# An antibody Fv against the sheet and helix of a fungal nucleic acid-binding protein

The Fv covers a patch of β-strands and a neighbouring helix on a nucleic acid-binding protein from Aspergillaceae. Aromatic and aliphatic side chains share this surface with glutamates, arginines and accessible strand backbone. Every structure here is modelled, and every binding outcome is predicted rather than measured.

Target sequence: MASFTSTLRPMLRATSASGLSARTFSSSSSRSVARMIITGRLANDPELQATSSGQEIIKYSVASTQPGRDNKPASFFRIASFQPEGAQRDFLLNLPKGTLVYLEGDASIRQWEDADGKRNSALNIVQRSIEVLKRPFNPDGNNSEQ

Starting Fv: VH: QVQLQESGPGLVKPSETLSLTCTVSGFSVDDSIWHWVRQAPGKGLEWLGVIVNSVNKEYNTPFTSRLTISVDTSKNQFSLKLSSVTAADTAVYYCARLFRDDSVHWGQGTLVTVSS VL: EIVLTQSPDFQSVTPKEKVTITCRASQSIDGGIHWYQQKPDQSPKLLIKHASTLESGIPSRFSGSGSGTDFTLTINSLEAEDAATYYCQQYYELPRTFGQGTKLEIK

Modelled complex:
Amino acid sequence: MASFTSTLRPMLRATSASGLSARTFSSSSSRSVARMIITGRLANDPELQATSSGQEIIKYSVASTQPGRDNKPASFFRIASFQPEGAQRDFLLNLPKGTLVYLEGDASIRQWEDADGKRNSALNIVQRSIEVLKRPFNPDGNNSEQ
Amino acid sequence: QVQLQESGPGLVKPSETLSLTCTVSGFSVDDSIWHWVRQAPGKGLEWLGVIVNSVNKEYNTPFTSRLTISVDTSKNQFSLKLSSVTAADTAVYYCARLFRDDSVHWGQGTLVTVSS
Amino acid sequence: EIVLTQSPDFQSVTPKEKVTITCRASQSIDGGIHWYQQKPDQSPKLLIKHASTLESGIPSRFSGSGSGTDFTLTINSLEAEDAATYYCQQYYELPRTFGQGTKLEIK
Repeated sequence: MASFTSTLRPMLRATSASGLSARTFSSSSSRSVARMIITGRLANDPELQATSSGQEIIKYSVASTQPGRDNKPASFFRIASFQPEGAQRDFLLNLPKGTLVYLEGDASIRQWEDADGKRNSALNIVQRSIEVLKRPFNPDGNNSEQ
Repeated sequence: QVQLQESGPGLVKPSETLSLTCTVSGFSVDDSIWHWVRQAPGKGLEWLGVIVNSVNKEYNTPFTSRLTISVDTSKNQFSLKLSSVTAADTAVYYCARLFRDDSVHWGQGTLVTVSS
Repeated sequence: EIVLTQSPDFQSVTPKEKVTITCRASQSIDGGIHWYQQKPDQSPKLLIKHASTLESGIPSRFSGSGSGTDFTLTINSLEAEDAATYYCQQYYELPRTFGQGTKLEIK
């Protein structure tokens, strides 16, 4: 770290133009990244589901309102999280609806054709990280599950 | 790598405002969660507050009337101001990224002494 | 706010012995806890994340366990370099809170 700036070395691009000597920053994904940062509230309790391949995922939605736009409806974002069995999965599954979170995720657009031949598209967001900012109020302090 | 460095005066007079800046490198200050924590000599760690996405702020209850956390995007810095200080505010002040999922980063800390 | 209570406050320990430090939360926090080691004049150093996951670069003699309200940090064979103050910290909600600390000294 001392002799080089943190952004330049160890990386990359094999030959000359794309930064064998430098930063690049990792030559590949910096130009091909779609990342979302969302602050908002859980619209539902997270649910564990299995994909068609048998992989387990957790799905939830986050409702977010743009700052300064009090009369605008909230935007709803569907989030998937690939958490293996363990404490982090449990932490996420136990977040109740209404929890205020800060979320980072990788975004992509999924497209398909439905049974009627119509083309559809949806924004998919895969959770990279989540931070709990505020949990919904519980006046008794002993009933978190509903 | 995310690196955090505190800077500011090491000596502040009672009743004045303590002002510290944390310089962030390796990450954009606008895009994350930034904390201030302090530790009085010989005492434990005390969380002061957080700023999230440069907009959302939360302060620990005892400090809500005296504490301001802000961001300067052009310098990639976030700052702490604590008004009306007393000797009880003498502490090592840390800036930190306390992110539960991936990484925890602490600055090296800076001692601020409140004395006449 | 969530109060974290550590035990003991202080312990003088012989090298090679097993050390157990506990942290109790005032309400269930699932596994929402980290453990830090702090030596004099240094920033806190993350040891254990998410109650039981060892941070990269931390010796395997450190381990963590627990969920809900009761958490334990264990050092299985104490080394002289482990003399430090240890803190638990919850990330279950804001405000973040820390335990009061457990100071370990070498006999």

Numbering is sequential along each chain. Binder residues are marked heavy or light, and all others belong to the target.

At the start, heavy CDR3 lies against the strand from S129 to E131, while heavy I33, heavy V52 and heavy F99 gather around Y102. The light chain meets the helix at Q88, F91 and N94, and light R96 forms a salt bridge with E131.

## The central strand and the surroundings of Y102

Round 1, heavy R100S + light I33L, makes the predicted interaction neither stronger nor weaker than that of the starting design. Serine keeps the arginine's hydrogen bond to the I130 backbone but lets go of Q88, F91 and E131, and light 33 has no lasting contact either way. New links, from heavy D102 to R128 and from light R96 to the V132 backbone, may compensate.

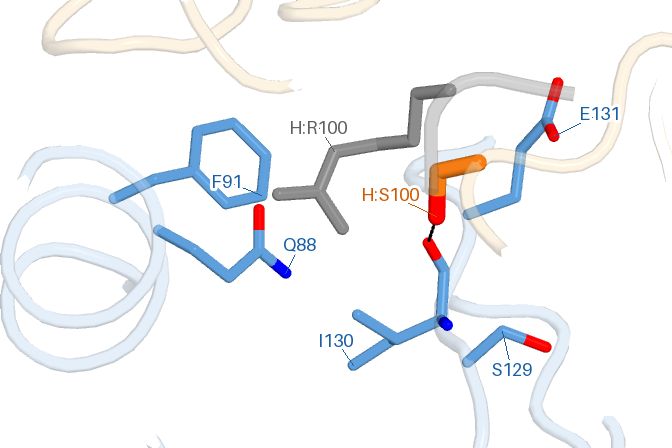
Heavy R100S, with the old side chain gray, the new one orange, and target Q88, F91, S129, I130 and E131 blue. The close-ups each come from a single predicted structure, whose polar contacts are dashed; the description keeps to bonds found in a majority of the models.

Round 2 looks at heavy S32R + heavy V52W, and the prediction is essentially unchanged binding. The arginine in CDR1 reaches I37, while the tryptophan in CDR2 keeps L133 and trades Y102 for T39. The pose shifts and heavy N53 also leaves Y102, so the extra bulk seems only to redistribute the packing.

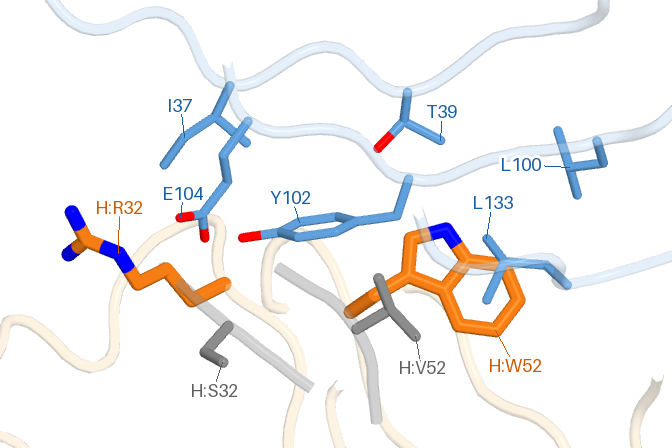
Heavy S32R + heavy V52W with target I37, T39, Y102 and L133.

In round 3, the modelled binding of heavy I33L + heavy D101N parallels the running best. Leucine rests against Y102 and E131 as isoleucine does. Asparagine stays on S129 but loses the hydrogen bond to the I130 backbone, which appears dispensable here.

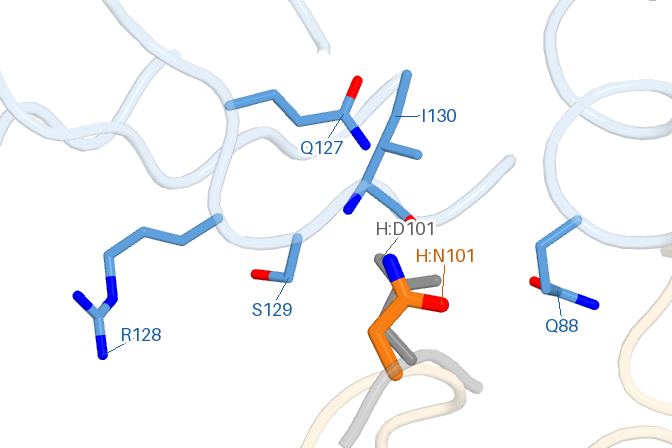
Heavy D101N with target Q88, R128, S129 and I130.

Predicted affinity is maintained with heavy I33V + light Y91L in round 4. The shorter valine keeps Y102 but no longer reaches E131. Leucine lacks the tyrosine's hydrogen bond to Q88 and only grazes F91, and heavy R100 releases Q88 and I130. The contacts do not explain why these losses cost so little.

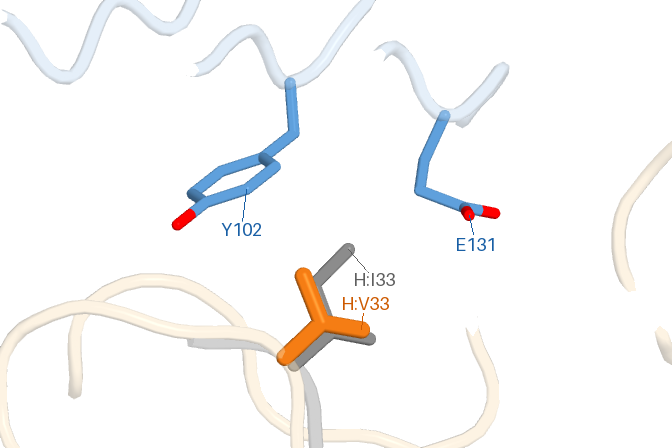
Heavy I33V with target Y102 and E131.

## Between the strand and the helix

In round 5's heavy E58D + heavy R100L variant, the computed interaction is preserved. The aspartate just brushes L133. Leucine packs against F91 and I130 without the arginine's hydrogen bonds, a loss perhaps offset as heavy H35 bonds to E131 and light R96 to the V132 backbone.

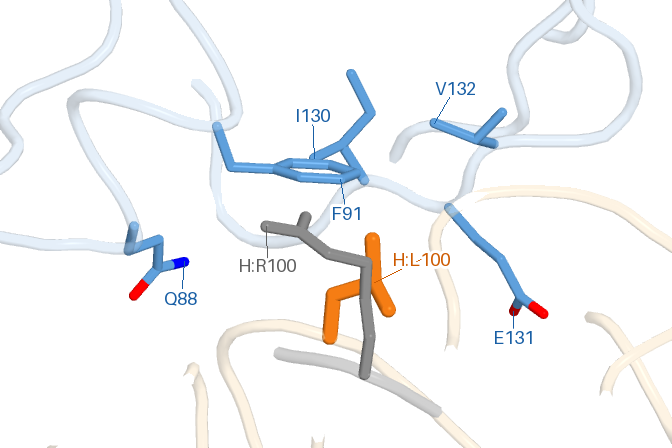
Heavy R100L with target Q88, F91, I130 and E131.

Think of round 6, heavy R100Y + light Y91H, as neutral for predicted binding. The new tyrosine scarcely meets E131, and histidine keeps F91 but drops Q88. Heavy D101 now hydrogen-bonds to Q88 and heavy F99 takes up I130, suggesting that neighbours can cover for the arginine. The starting design remains the running best.

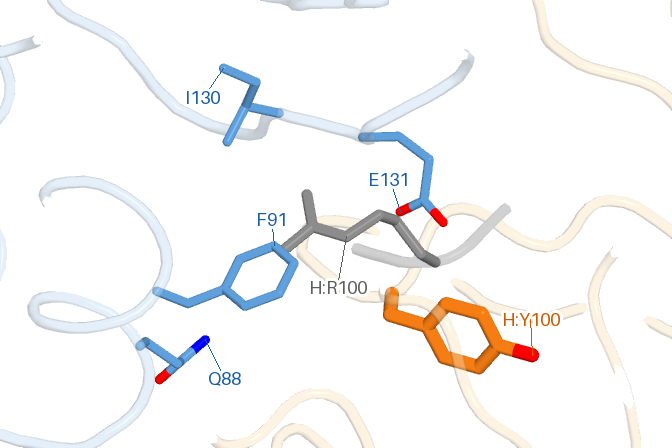
Heavy R100Y with target Q88, F91, I130 and E131.

## The leucine patch and the charged flank

Relative to the running best, round 7's heavy N56F + heavy D102E makes the predicted interaction stronger. In CDR2, an asparagine that hardly reaches T39 becomes a phenylalanine lying on L100 and L133, a good hydrophobic match. In CDR3, the longer glutamate forms a salt bridge with R128, despite approaching the like-charged E104. Either mutation could contribute, and both are carried forward.

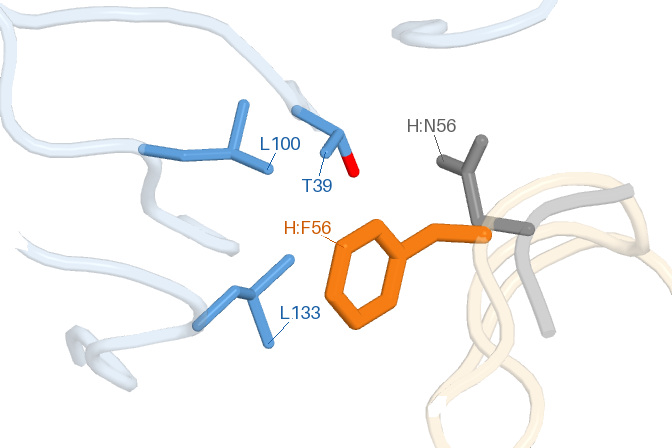
Heavy N56F with target T39, L100 and L133.

Round 8 tries heavy R100Y + heavy E102N, with no real effect on binding predicted. Tyrosine retains only the main-chain hydrogen bond to E131. Asparagine gives up the R128 salt bridge but also removes the charge beside E104, and those effects may cancel. The running best stands.

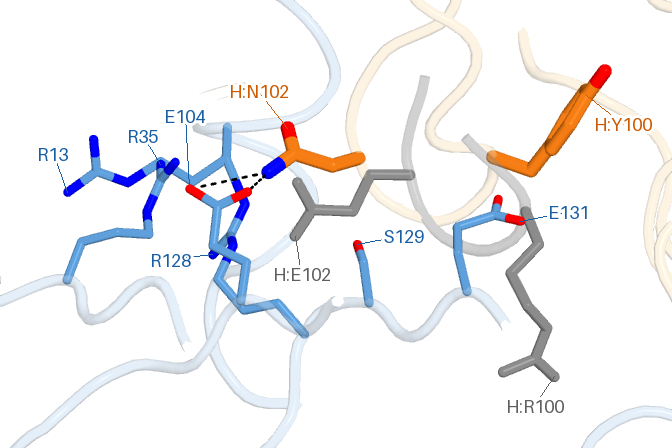
Heavy R100Y + heavy E102N, the old binder laid onto the new pose, with target E104, R128, S129 and E131.

## Heavy CDR3 across the sheet

In round 9, the modelled binding of heavy F99M + heavy R100P falls far short of the running best. The original pair spans Y102, E104, the central strand and the helix. The variant yields no reliable pose, so its contacts are unknown. Proline restricts the loop and lacks a backbone NH, which might disrupt the bond to E131, but methionine could share the blame.

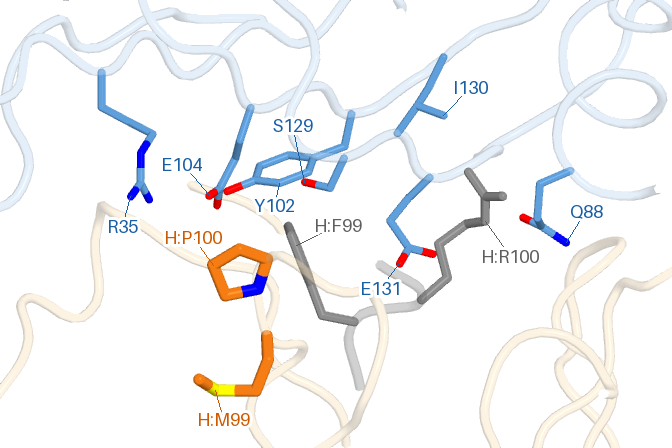
Heavy F99M + heavy R100P, laid onto the earlier design's pose, with target Y102, E104, I130 and E131.

Expected affinity holds steady with heavy V52F + heavy D101H in round 10. Phenylalanine keeps Y102 and exchanges L133 for I37 and T39. Histidine, like asparagine before it, stays against S129 without bonding to the I130 backbone, while light D30 gains a hydrogen bond to N94. Neither mutation is kept.

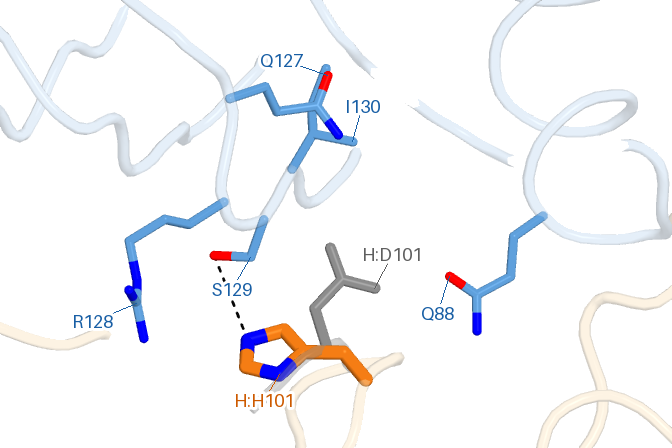
Heavy D101H with target Q88, R128, S129 and I130.

In round 11's heavy L98K + light G31E variant, the predicted interaction is greatly weakened. Both positions go from marginal to definite contact: lysine pairs with E104 and hydrogen-bonds to S129, and glutamate sits against A87. However, the pose shifts and heavy F99 comes away from Y102, E104 and E131. The new contacts may not repay that disruption and the cost of desolvating the added charges.

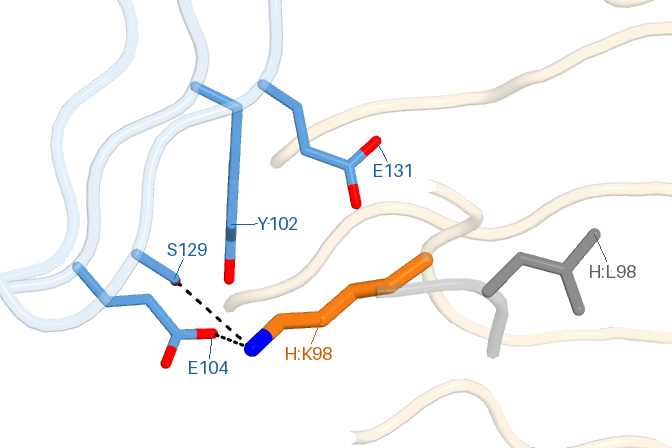
Heavy L98K with target Y102, E104, S129 and E131.

Think of round 12, heavy R100Q + heavy E102D, as neutral for modelled binding. Glutamine keeps the hydrogen bonds to I130 and E131, while the shorter aspartate loses the R128 salt bridge. Bonds from heavy D101 to Q88 and light D30 to N94 may make up the difference. The round 7 design is still the running best.

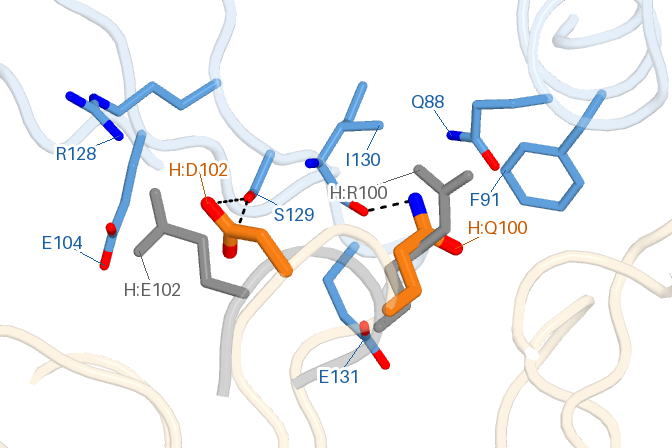
Heavy R100Q + heavy E102D with target Q88, E104, R128, I130 and E131.

## Packing around F91, L133 and Y102

Relative to the running best, heavy R100S + light Y91S strengthens the predicted interaction in round 13. Both large side chains give up Q88 hydrogen bonds and F91 packing, and the serines only skim the target, so the contacts do not explain the gain. The pose shifts, and removing bulk may let the Fv seat better. Heavy R100S brings no gain in round 1, so its context probably matters. Both serines are carried forward.

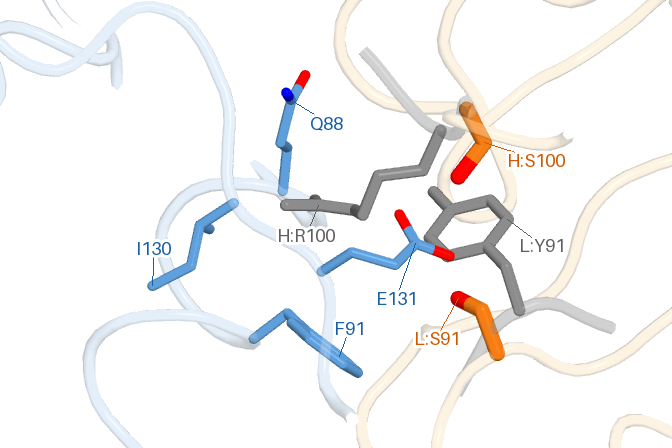
Heavy R100S + light Y91S with target Q88, F91, I130 and E131.

Round 14 looks at heavy F56M + heavy E102G, and the prediction is reduced binding. Methionine still covers L100 and L133, though with a more flexible side chain. Glycine loses the glutamate's salt bridge, which in the running best is with R35. The pose moves and heavy N53 slips off Y102. The cost cannot be assigned to either mutation, and both are dropped.

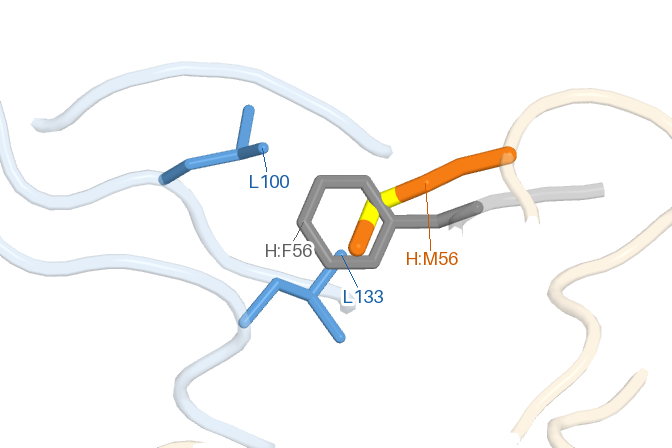
Heavy F56M with target L100 and L133.

In round 15, heavy D31N + heavy F99L outperforms the running best in predicted binding. Heavy 31 trades a main-chain hydrogen bond to Y102 for packing against I37, and leucine keeps only Y102 from the phenylalanine's broad footprint. As the pose shifts, heavy S100 hydrogen-bonds to E131 and heavy D101 meets Q88, although its charge now lies near E131. The gain may come from this reseating, and both mutations are kept.

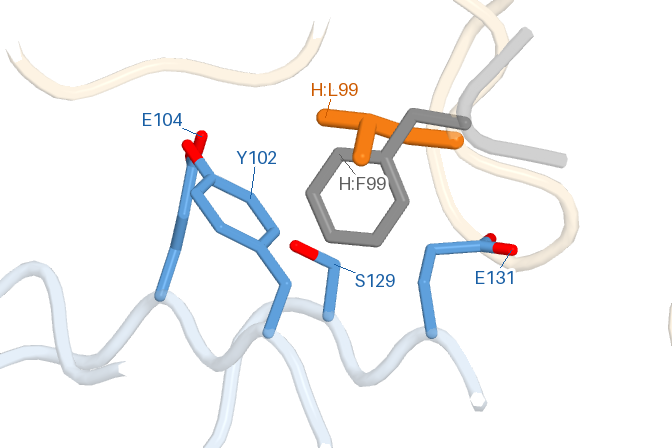
Heavy F99L, the old binder laid onto the new pose, with target Y102, E104, S129 and E131.

## The whole interface

The overall best is the round 15 design, carrying heavy D31N + N56F + F99L + R100S + D102E and light Y91S. It is predicted to bind far better than the start, and its interface is modelled with confidence.

Final Fv: VH: QVQLQESGPGLVKPSETLSLTCTVSGFSVDNSIWHWVRQAPGKGLEWLGVIVNSVFKEYNTPFTSRLTISVDTSKNQFSLKLSSVTAADTAVYYCARLLSDESVHWGQGTLVTVSS VL: EIVLTQSPDFQSVTPKEKVTITCRASQSIDGGIHWYQQKPDQSPKLLIKHASTLESGIPSRFSGSGSGTDFTLTINSLEAEDAATYYCQQSYELPRTFGQGTKLEIK

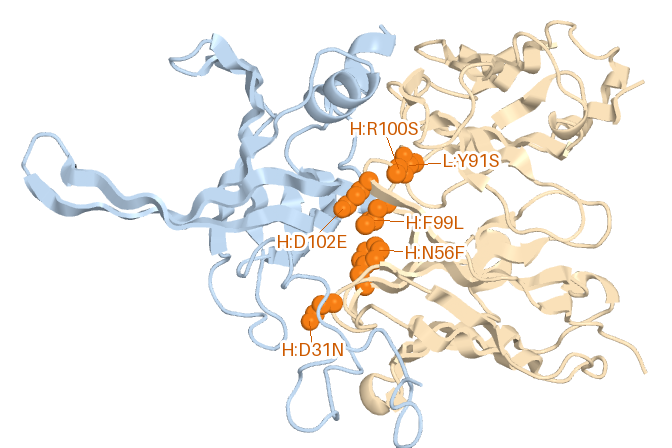
The final complex, with the target pale blue, the binder pale orange and side chains that differ from the start as orange spheres.

The predictions favor hydrophobic cover for the sheet: heavy I33, heavy V52 and heavy L99 around Y102, heavy F56 on L100 and L133, and light L94 on L133. Toward the helix, the rings of light H50 and light Y92 cover F91, though neither position is varied.

Charged partners complete the modelled interface, with light R96 on E131, heavy R97 on E104 and heavy E102 on R128. Heavy D101 bonds to the I130 backbone, but variants with asparagine or histidine there fare about as well.

Between strand and helix, the predictions favor small polar residues at heavy 100 and light 91 together, even at the expense of direct contacts. They disfavor methionine and proline at heavy 99 and 100, lysine at heavy 98 with glutamate at light 31, and, less severely, methionine at heavy 56 with glycine at heavy 102, each tested only as a pair.